# Editing a nanobody against a UFD1 domain

The target is a ubiquitin fusion degradation protein UFD1 N-terminal subdomain 1 domain-containing protein from fabids.

Target sequence: MLQYFDGYGYHGTSFEQTYRCYPASFIEKPQLESGDKIIMPPSALDRLASLHIDYPMLFELRNDAAERVSHCGVLEFIAEEGMIYMPYWMMENMLLQEGDITSQIQKLS

Starting nanobody, numbered sequentially rather than by an antibody scheme: EVQLVESGGGVVQPGGSLRLSCVASRITISDKWMAWYRQTPGNQRDWLATIISPDRMYYADSVKGRFTVSRDNAKNTVYLQMNSLRPEDTALYYCRDITDNYWGQGTLVTVSS

The two are predicted to dock like this:
Amino acid sequence: MLQYFDGYGYHGTSFEQTYRCYPASFIEKPQLESGDKIIMPPSALDRLASLHIDYPMLFELRNDAAERVSHCGVLEFIAEEGMIYMPYWMMENMLLQEGDITSQIQKLS
Amino acid sequence: EVQLVESGGGVVQPGGSLRLSCVASRITISDKWMAWYRQTPGNQRDWLATIISPDRMYYADSVKGRFTVSRDNAKNTVYLQMNSLRPEDTALYYCRDITDNYWGQGTLVTVSS
Repeated sequence: MLQYFDGYGYHGTSFEQTYRCYPASFIEKPQLESGDKIIMPPSALDRLASLHIDYPMLFELRNDAAERVSHCGVLEFIAEEGMIYMPYWMMENMLLQEGDITSQIQKLS
Repeated sequence: EVQLVESGGGVVQPGGSLRLSCVASRITISDKWMAWYRQTPGNQRDWLATIISPDRMYYADSVKGRFTVSRDNAKNTVYLQMNSLRPEDTALYYCRDITDNYWGQGTLVTVSS
């Protein structure tokens, strides 16, 4: 039996999802460190498409415990499900440690 | 009803190339996020590539540099150009409109010497 999530994600105007955060060194993508983009899982493409999110794709990252917010783009969609990879400088600015949970919200234009 | 019809699959030797096509009817793909997946027996479908716009495409690492997704809006068609094919690329290949969640029926690619 298929499980559907038709009633909450498809027609919303915002993307909000939590991920465990890891530094760029965990995924062997050194170009990630030199920019302000993250790597997300392929399932994020599905959710962004179903929400009819337009380009550009900008995300708000939150660490509520530390009251930190940052913004990023997306480089690739190759992360394992439930995980994102970030530049180390971004993790430092956000006061995030390996495996900490953050939220992401697509800004709508 | 919406239909996505894949074609272009076949048997090819390792190192060879194939171009898959996905013709859409009853939807216009120019404003859709279109994707390709593949599946081997007993496994889940694996994401390969997504095209959002003419200059915005994303690829799985396993196919980056070898596969190219593109589309022709005038023909309402999405393509997957597959180069440097390997035996592990043998699979049923699916086109998907991920914006609206429509799937094609698949086209079989066999890479064998």

All structures here are models, and every effect on binding is predicted from them rather than measured.

## CDR2 and the neighborhood of target His52

The first variant is Arg56Gly + Tyr58Thr, in CDR2. The binder's Arg56 rests against target Tyr55, and its Tyr58 lies on target Met57 and Phe77. In the presence of these edits, predicted binding appears greatly diminished. No reliable docked position emerges, plausibly because shrinking both side chains leaves a hydrophobic patch uncovered. The starting design remains the incumbent.

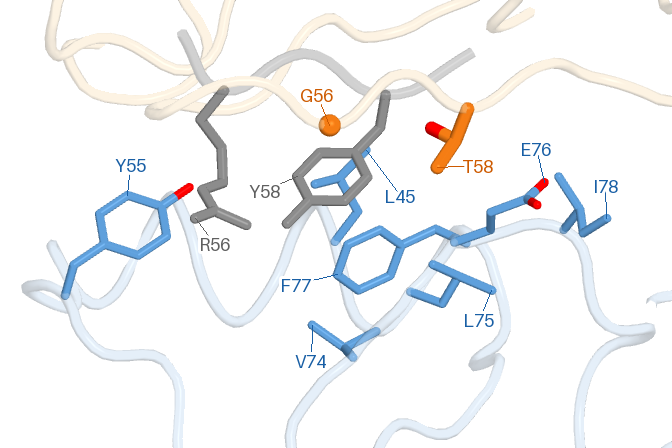
Arg56Gly + Tyr58Thr near target Tyr55, Glu76 and Phe77, with old side chains gray, new ones orange and target residues blue. Throughout, dashed lines are the polar contacts of just the one model drawn; some don't hold up in repeat predictions, and the text doesn't count them.

Thr99Met changes a CDR3 residue that only grazes target Ala49, Ser50 and His52. It seems that this edit, placed in the incumbent, is favorable to predicted binding. Methionine settles against Ala49 and His52, probably because its long, flexible side chain covers surface that threonine hardly reaches. This variant becomes the incumbent.

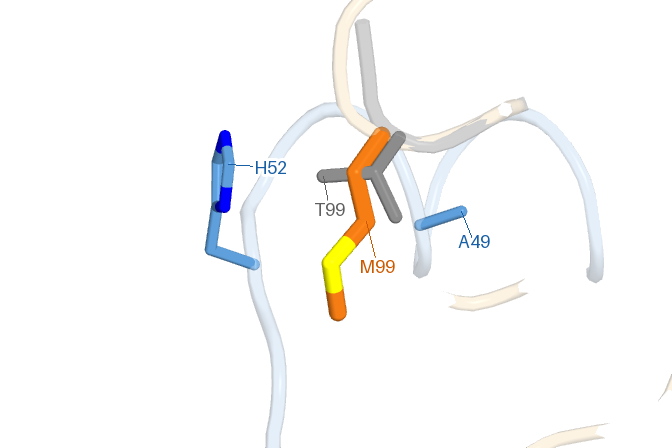
Thr99Met beside target Ala49 and His52.

Tyr58Val + Ile98Pro replaces the ring over target Met57 and Phe77, along with a CDR3 side chain touching target Ala49. Applied to this binder, the pair is predicted to be severely detrimental. The complex cannot be placed with confidence. Valine may be too short and proline may distort the loop, but either could be responsible.

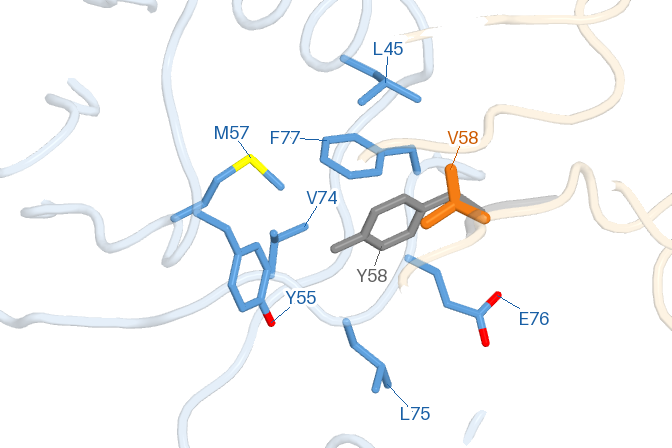
Tyr58Val, overlaid on the earlier pose, near target Met57 and Phe77.

In Ile52Val + Met99Leu, the binder loses an isoleucine that brushes target Met57 and the methionine against target Ala49 and His52. The computed affinity, set against the incumbent, comes out far behind. Both edits look conservative, yet the binding mode becomes uncertain. Branched leucine may fit less easily than methionine, though the contacts do not explain so large a loss.

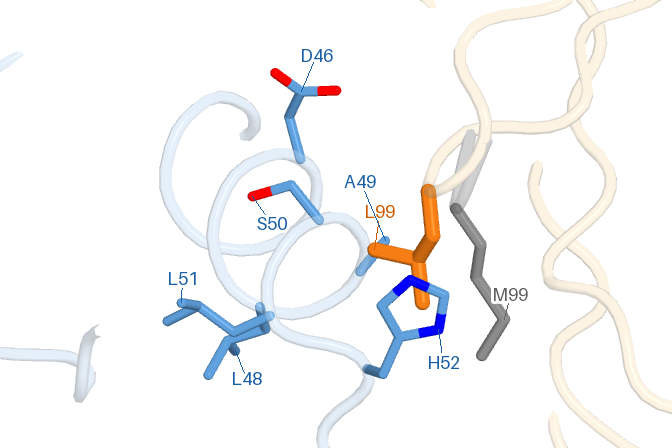
Met99Leu, overlaid on the earlier pose, near target Ala49 and His52.

Arg56Thr + Tyr58Ser alters the CDR2 residues covering target Tyr55, Met57 and Phe77. Basically, it pushes predicted binding steeply downward, leaving no dependable model of the complex. Small hydroxyl-bearing side chains are probably poor partners for these aromatic and greasy groups.

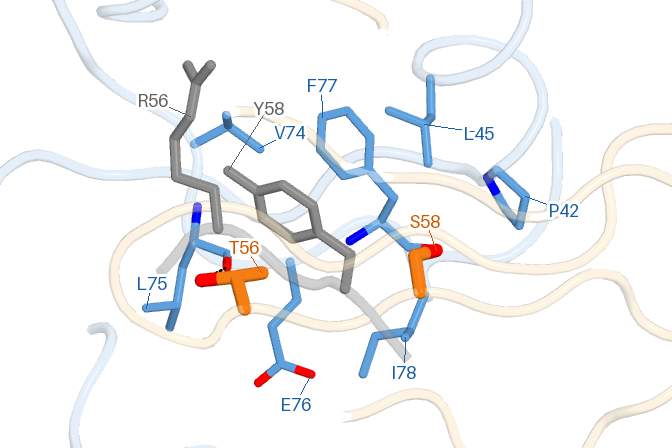
Arg56Thr + Tyr58Ser near target Leu45, Glu76 and Phe77.

Tyr58Phe + Tyr59Leu removes the hydroxyl from the ring on target Met57 and Phe77, and replaces a neighbor that skims target Ile78. With these edits present, modelled binding appears diminished. Phe58 now meets target Leu45, Glu76 and Phe77, Leu59 still skims Ile78, and binder Arg56 gains a hydrogen bond to the backbone of target Val74. Keeping a ring may be what preserves a defined complex, but the contacts do not show which edit is costly. The incumbent still differs from the start only by Thr99Met.

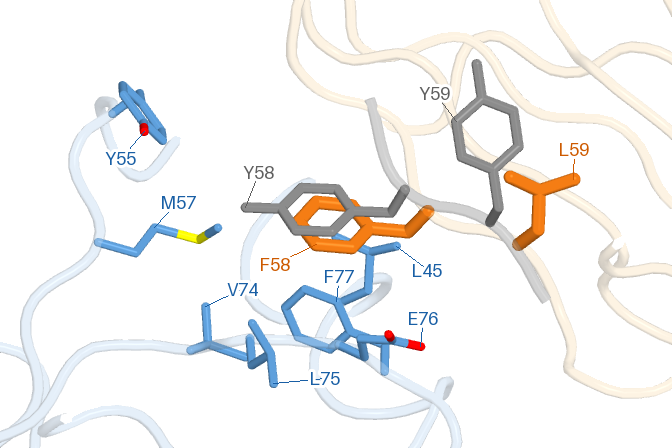
Tyr58Phe + Tyr59Leu near target Leu45, Met57, Glu76 and Phe77.

## Along the target helix

Trp33Phe + Met99Arg changes the CDR1 tryptophan, which spans target Leu45, Leu48, Ala49 and Ile53, and the methionine by target Ala49 and His52. In the incumbent, this combination seems strongly unfavorable to predicted binding. No convincing arrangement is found. A smaller ring could leave a gap against the helix, and arginine brings charge to a spot that suits methionine; the two effects cannot be separated.

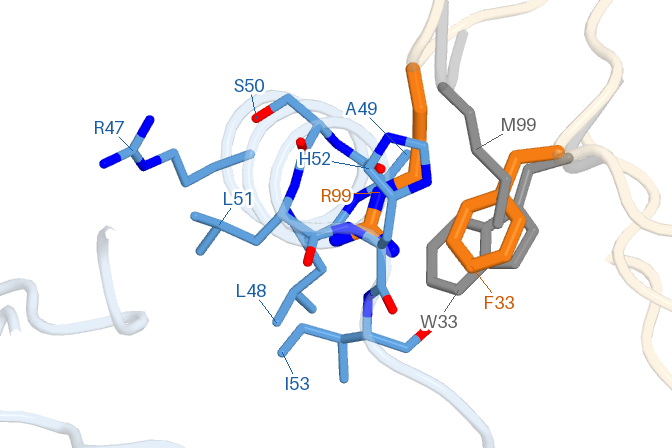
Trp33Phe + Met99Arg, overlaid on the earlier pose, near target Leu48, Ala49, His52 and Ile53.

Ile98Arg, on its own, replaces the side chain resting on target Ala49. It is predicted to be highly detrimental to binding, and the docking becomes unreliable. Target Asp46 is close, but it already pairs with binder Arg96. Another bulky cation likely crowds a site better suited to a nonpolar group.

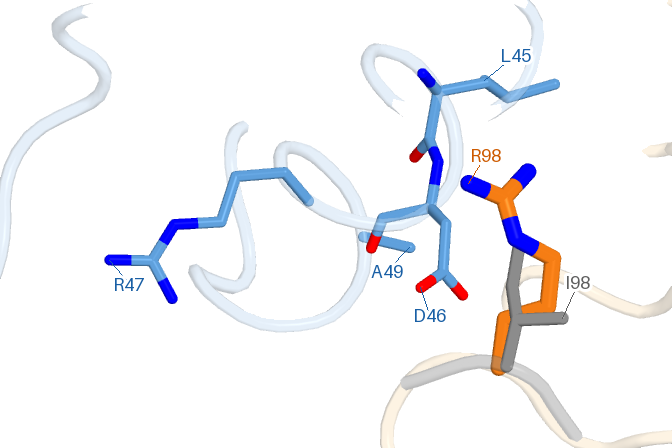
Ile98Arg, overlaid on the earlier pose, near target Leu45, Asp46 and Ala49.

Arg56Pro + Met99Leu edits the binder's contact with target Tyr55 and its contact with target Ala49 and His52. Its expected affinity comes out well behind the incumbent's, with no settled orientation. Proline could strain CDR2. Leucine at 99 also falls under suspicion again, although it is not tested alone.

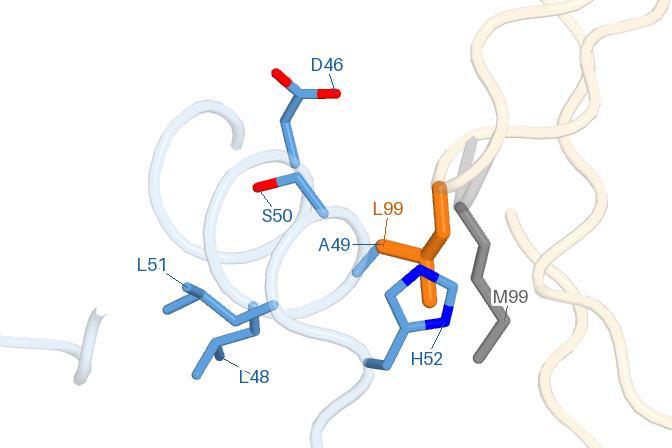
Met99Leu, overlaid on the earlier pose, beside target Ala49, Ser50 and His52.

Tyr59Phe + Ile98Val trims the tyrosine at the edge of target Ile78 and the isoleucine on target Ala49. Basically, this moves predicted binding nowhere. Phe59 lightly touches target Glu76 and Ile78, while Val98 sits against target Asp46 and Ala49. Both edits keep the character of the original side chain, which may be why they are tolerated. Neither is carried forward.

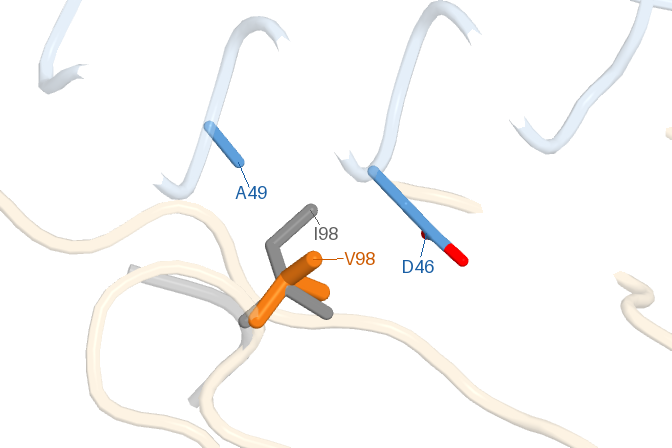
Ile98Val beside target Asp46 and Ala49.

Arg96Lys changes the CDR3 residue that forms a salt bridge with target Asp46. In its presence, predicted binding appears sharply diminished. The charge is retained, yet the model finds no trustworthy fit. This suggests that arginine's reach and flat guanidinium group, which can hydrogen-bond to both oxygens of a carboxylate, matter beyond charge alone.

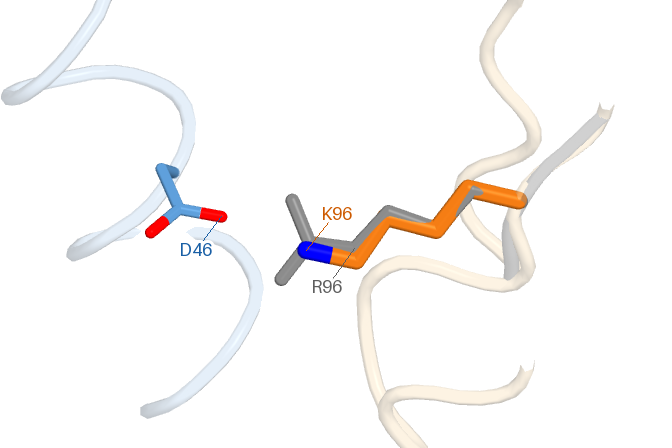
Arg96Lys, overlaid on the earlier pose, opposite target Asp46.

## CDR3 and the central hydrophobic surface

Ile98Met + Asp100Glu replaces the isoleucine on target Ala49 and an aspartate that scarcely reaches target His52. Placed in the incumbent, the pair seems highly favorable to computed binding. Met98 extends across target Leu45, Asp46 and Ala49, and Glu100 hydrogen-bonds to His52. Extra reach plausibly helps at both positions, though neither edit can take the credit alone. Both join Thr99Met in the new incumbent.

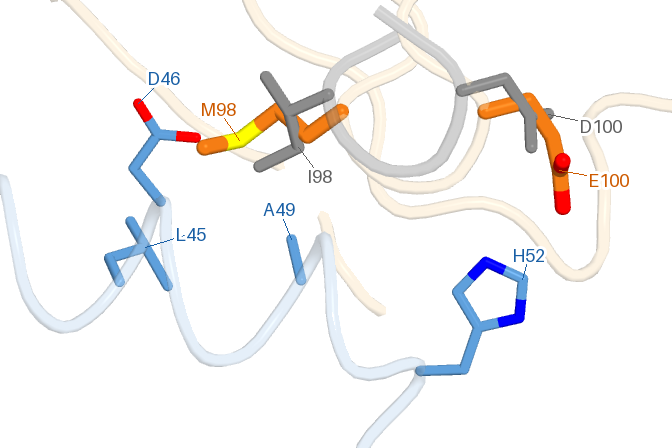
Ile98Met + Asp100Glu against target Leu45, Asp46, Ala49 and His52.

Met98Tyr + Met99Leu swaps out both methionines. Met98 covers target Leu45, Asp46 and Ala49, while Met99 lies against target Ala49 and His52 and now hydrogen-bonds to His52 through its backbone. Applied to this binder, the edits are predicted to be very damaging. The interface is no longer well defined, perhaps because a rigid ring and a branched chain cannot follow the helix as methionines do.

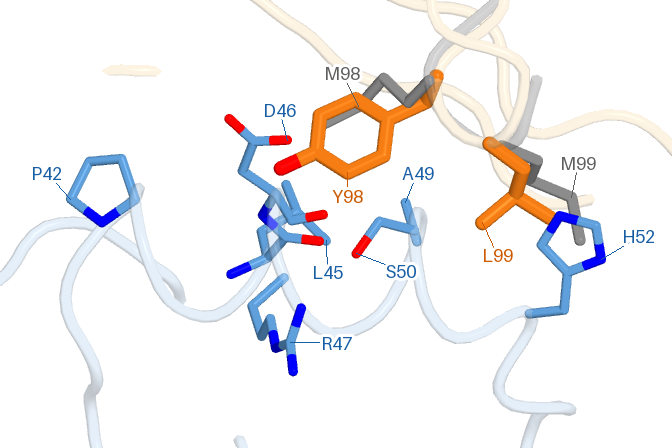
Met98Tyr + Met99Leu, overlaid on the earlier pose, near target Leu45, Asp46, Ala49 and His52.

Thr50Phe + Tyr58Asn changes the binder's threonine against target Leu45 and its ring on target Met57 and Phe77. The modelled affinity trails the incumbent's by a wide margin, and the placement is doubtful. Phenylalanine may overfill the space by Leu45, while asparagine, like the other nonaromatic replacements at 58, probably covers Phe77 poorly.

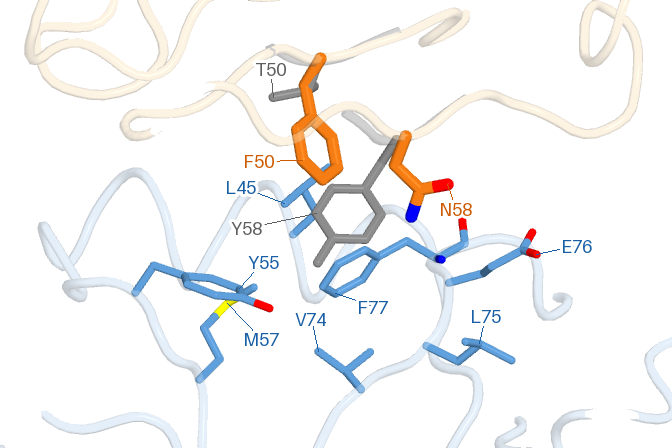
Thr50Phe + Tyr58Asn, overlaid on the earlier pose, near target Leu45, Met57 and Phe77.

Glu100Pro replaces the glutamate that hydrogen-bonds to target His52. Basically, it drives predicted binding far downward, and no credible complex results. Proline cannot make that side-chain bond. It also restricts the backbone next to binder Met99, so the damage may extend to the shape of the loop.

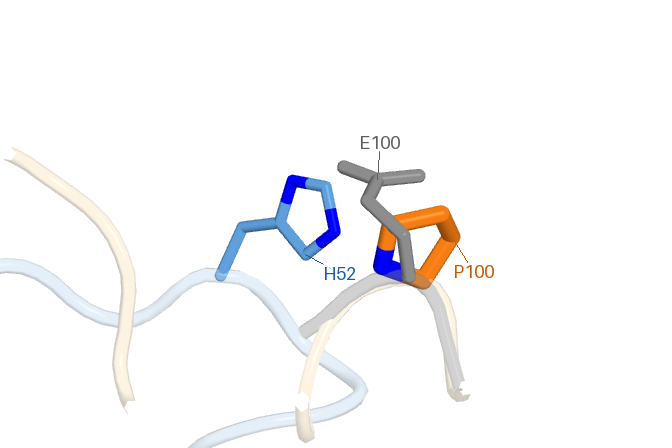
Glu100Pro, overlaid on the earlier pose, near target His52.

## Opposite target Asp46 and Tyr55

Arg96Ile puts a hydrocarbon side chain in place of the salt bridge to target Asp46. With this edit, computed binding appears heavily diminished, and the nanobody has no clear position. Isoleucine likely leaves the carboxylate without its partner, consistent with the specific need for arginine suggested by Arg96Lys.

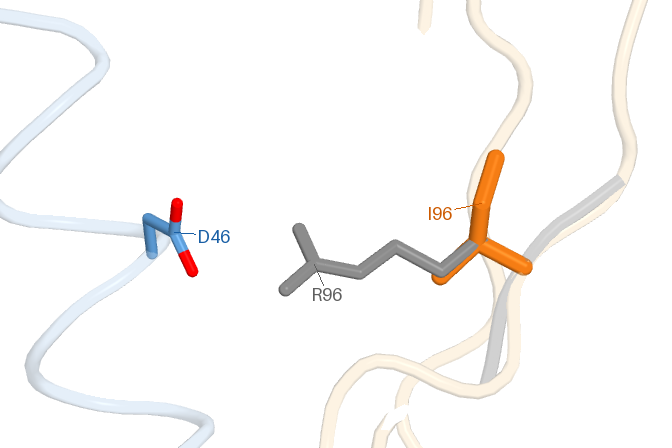
Arg96Ile, overlaid on the earlier pose, opposite target Asp46.

Tyr59Asn + Arg96Tyr alters the glancing contact with target Ile78 and the same salt bridge to target Asp46. In the incumbent, the pair seems deeply unfavorable to predicted binding. The docking is again unresolved. Since other replacements of Arg96 do this unaided, losing the arginine is probably enough, and little can be concluded about Asn59.

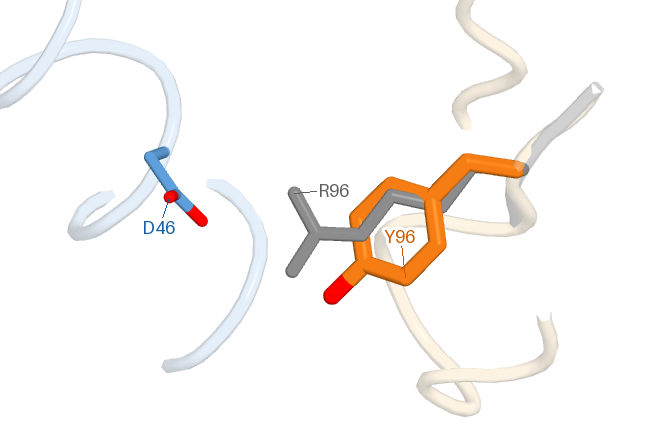
Arg96Tyr, overlaid on the earlier pose, opposite target Asp46.

Arg56Val + Tyr58Phe edits both CDR2 contacts. In the incumbent, Arg56 leans on and hydrogen-bonds to target Tyr55 but sits near the like charge of target Lys37, while Tyr58 covers target Met57 and Phe77. Applied to this binder, the pair is predicted to be beneficial. Val56 keeps contact with Tyr55, and Phe58 lies against Tyr55 and Phe77. Removing the repulsion while keeping nonpolar cover may outweigh the lost hydrogen bond. Tyr58Phe fared worse alongside Tyr59Leu in an earlier background, so the gain belongs to this combination, which becomes the incumbent.

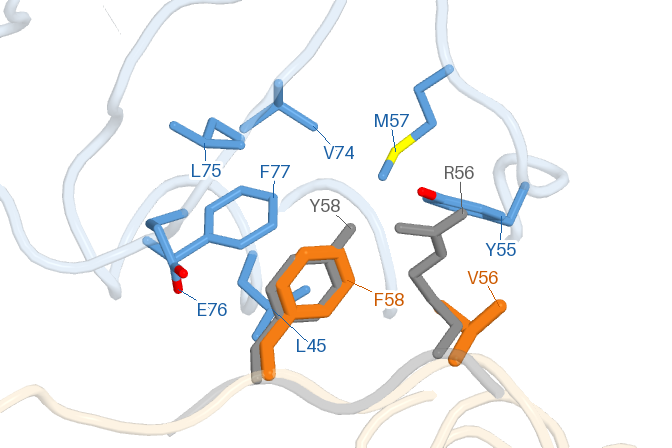
Arg56Val + Tyr58Phe near target Tyr55, Met57 and Phe77.

## The whole interface

The best design overall carries Arg56Val + Tyr58Phe + Ile98Met + Thr99Met + Asp100Glu. It is predicted to bind far better than the start, with a confidently modelled interface.

Final sequence: EVQLVESGGGVVQPGGSLRLSCVASRITISDKWMAWYRQTPGNQRDWLATIISPDVMFYADSVKGRFTVSRDNAKNTVYLQMNSLRPEDTALYYCRDMMENYWGQGTLVTVSS

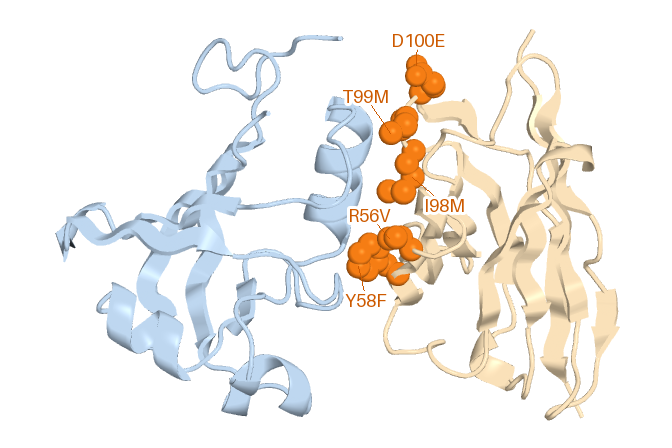
The final complex, with the target pale blue, the binder pale orange and side chains that differ from the start as orange spheres.

The predictions favor nonpolar cover over the target helix at Leu45, Leu48 and Ala49. The binder supplies it with Trp33, Thr50 and flexible methionines at 98 and 99, while framework Trp47 covers target Pro42, Leu45 and Phe77. Beside this, target Tyr55 and Phe77 appear to suit an aromatic ring at binder position 58, with valine working well next to phenylalanine at 56 and 58 respectively.

Among polar contacts, the clearest predicted requirement is arginine at binder position 96 for target Asp46; even lysine does not substitute. Glutamate at 100 reaches target His52. Framework Asp61 and Lys64 form salt bridges with target Lys29 and Glu76 respectively, though no variant tests them.

The predictions argue against replacing Arg96, or placing arginine at 98 or proline at 100. With less certainty, because these edits only appear in pairs, they also disfavor small nonaromatic residues at 58, leucine or arginine at 99, a smaller ring at 33, bulky rings at 50 or 98, and proline at 56 or 98.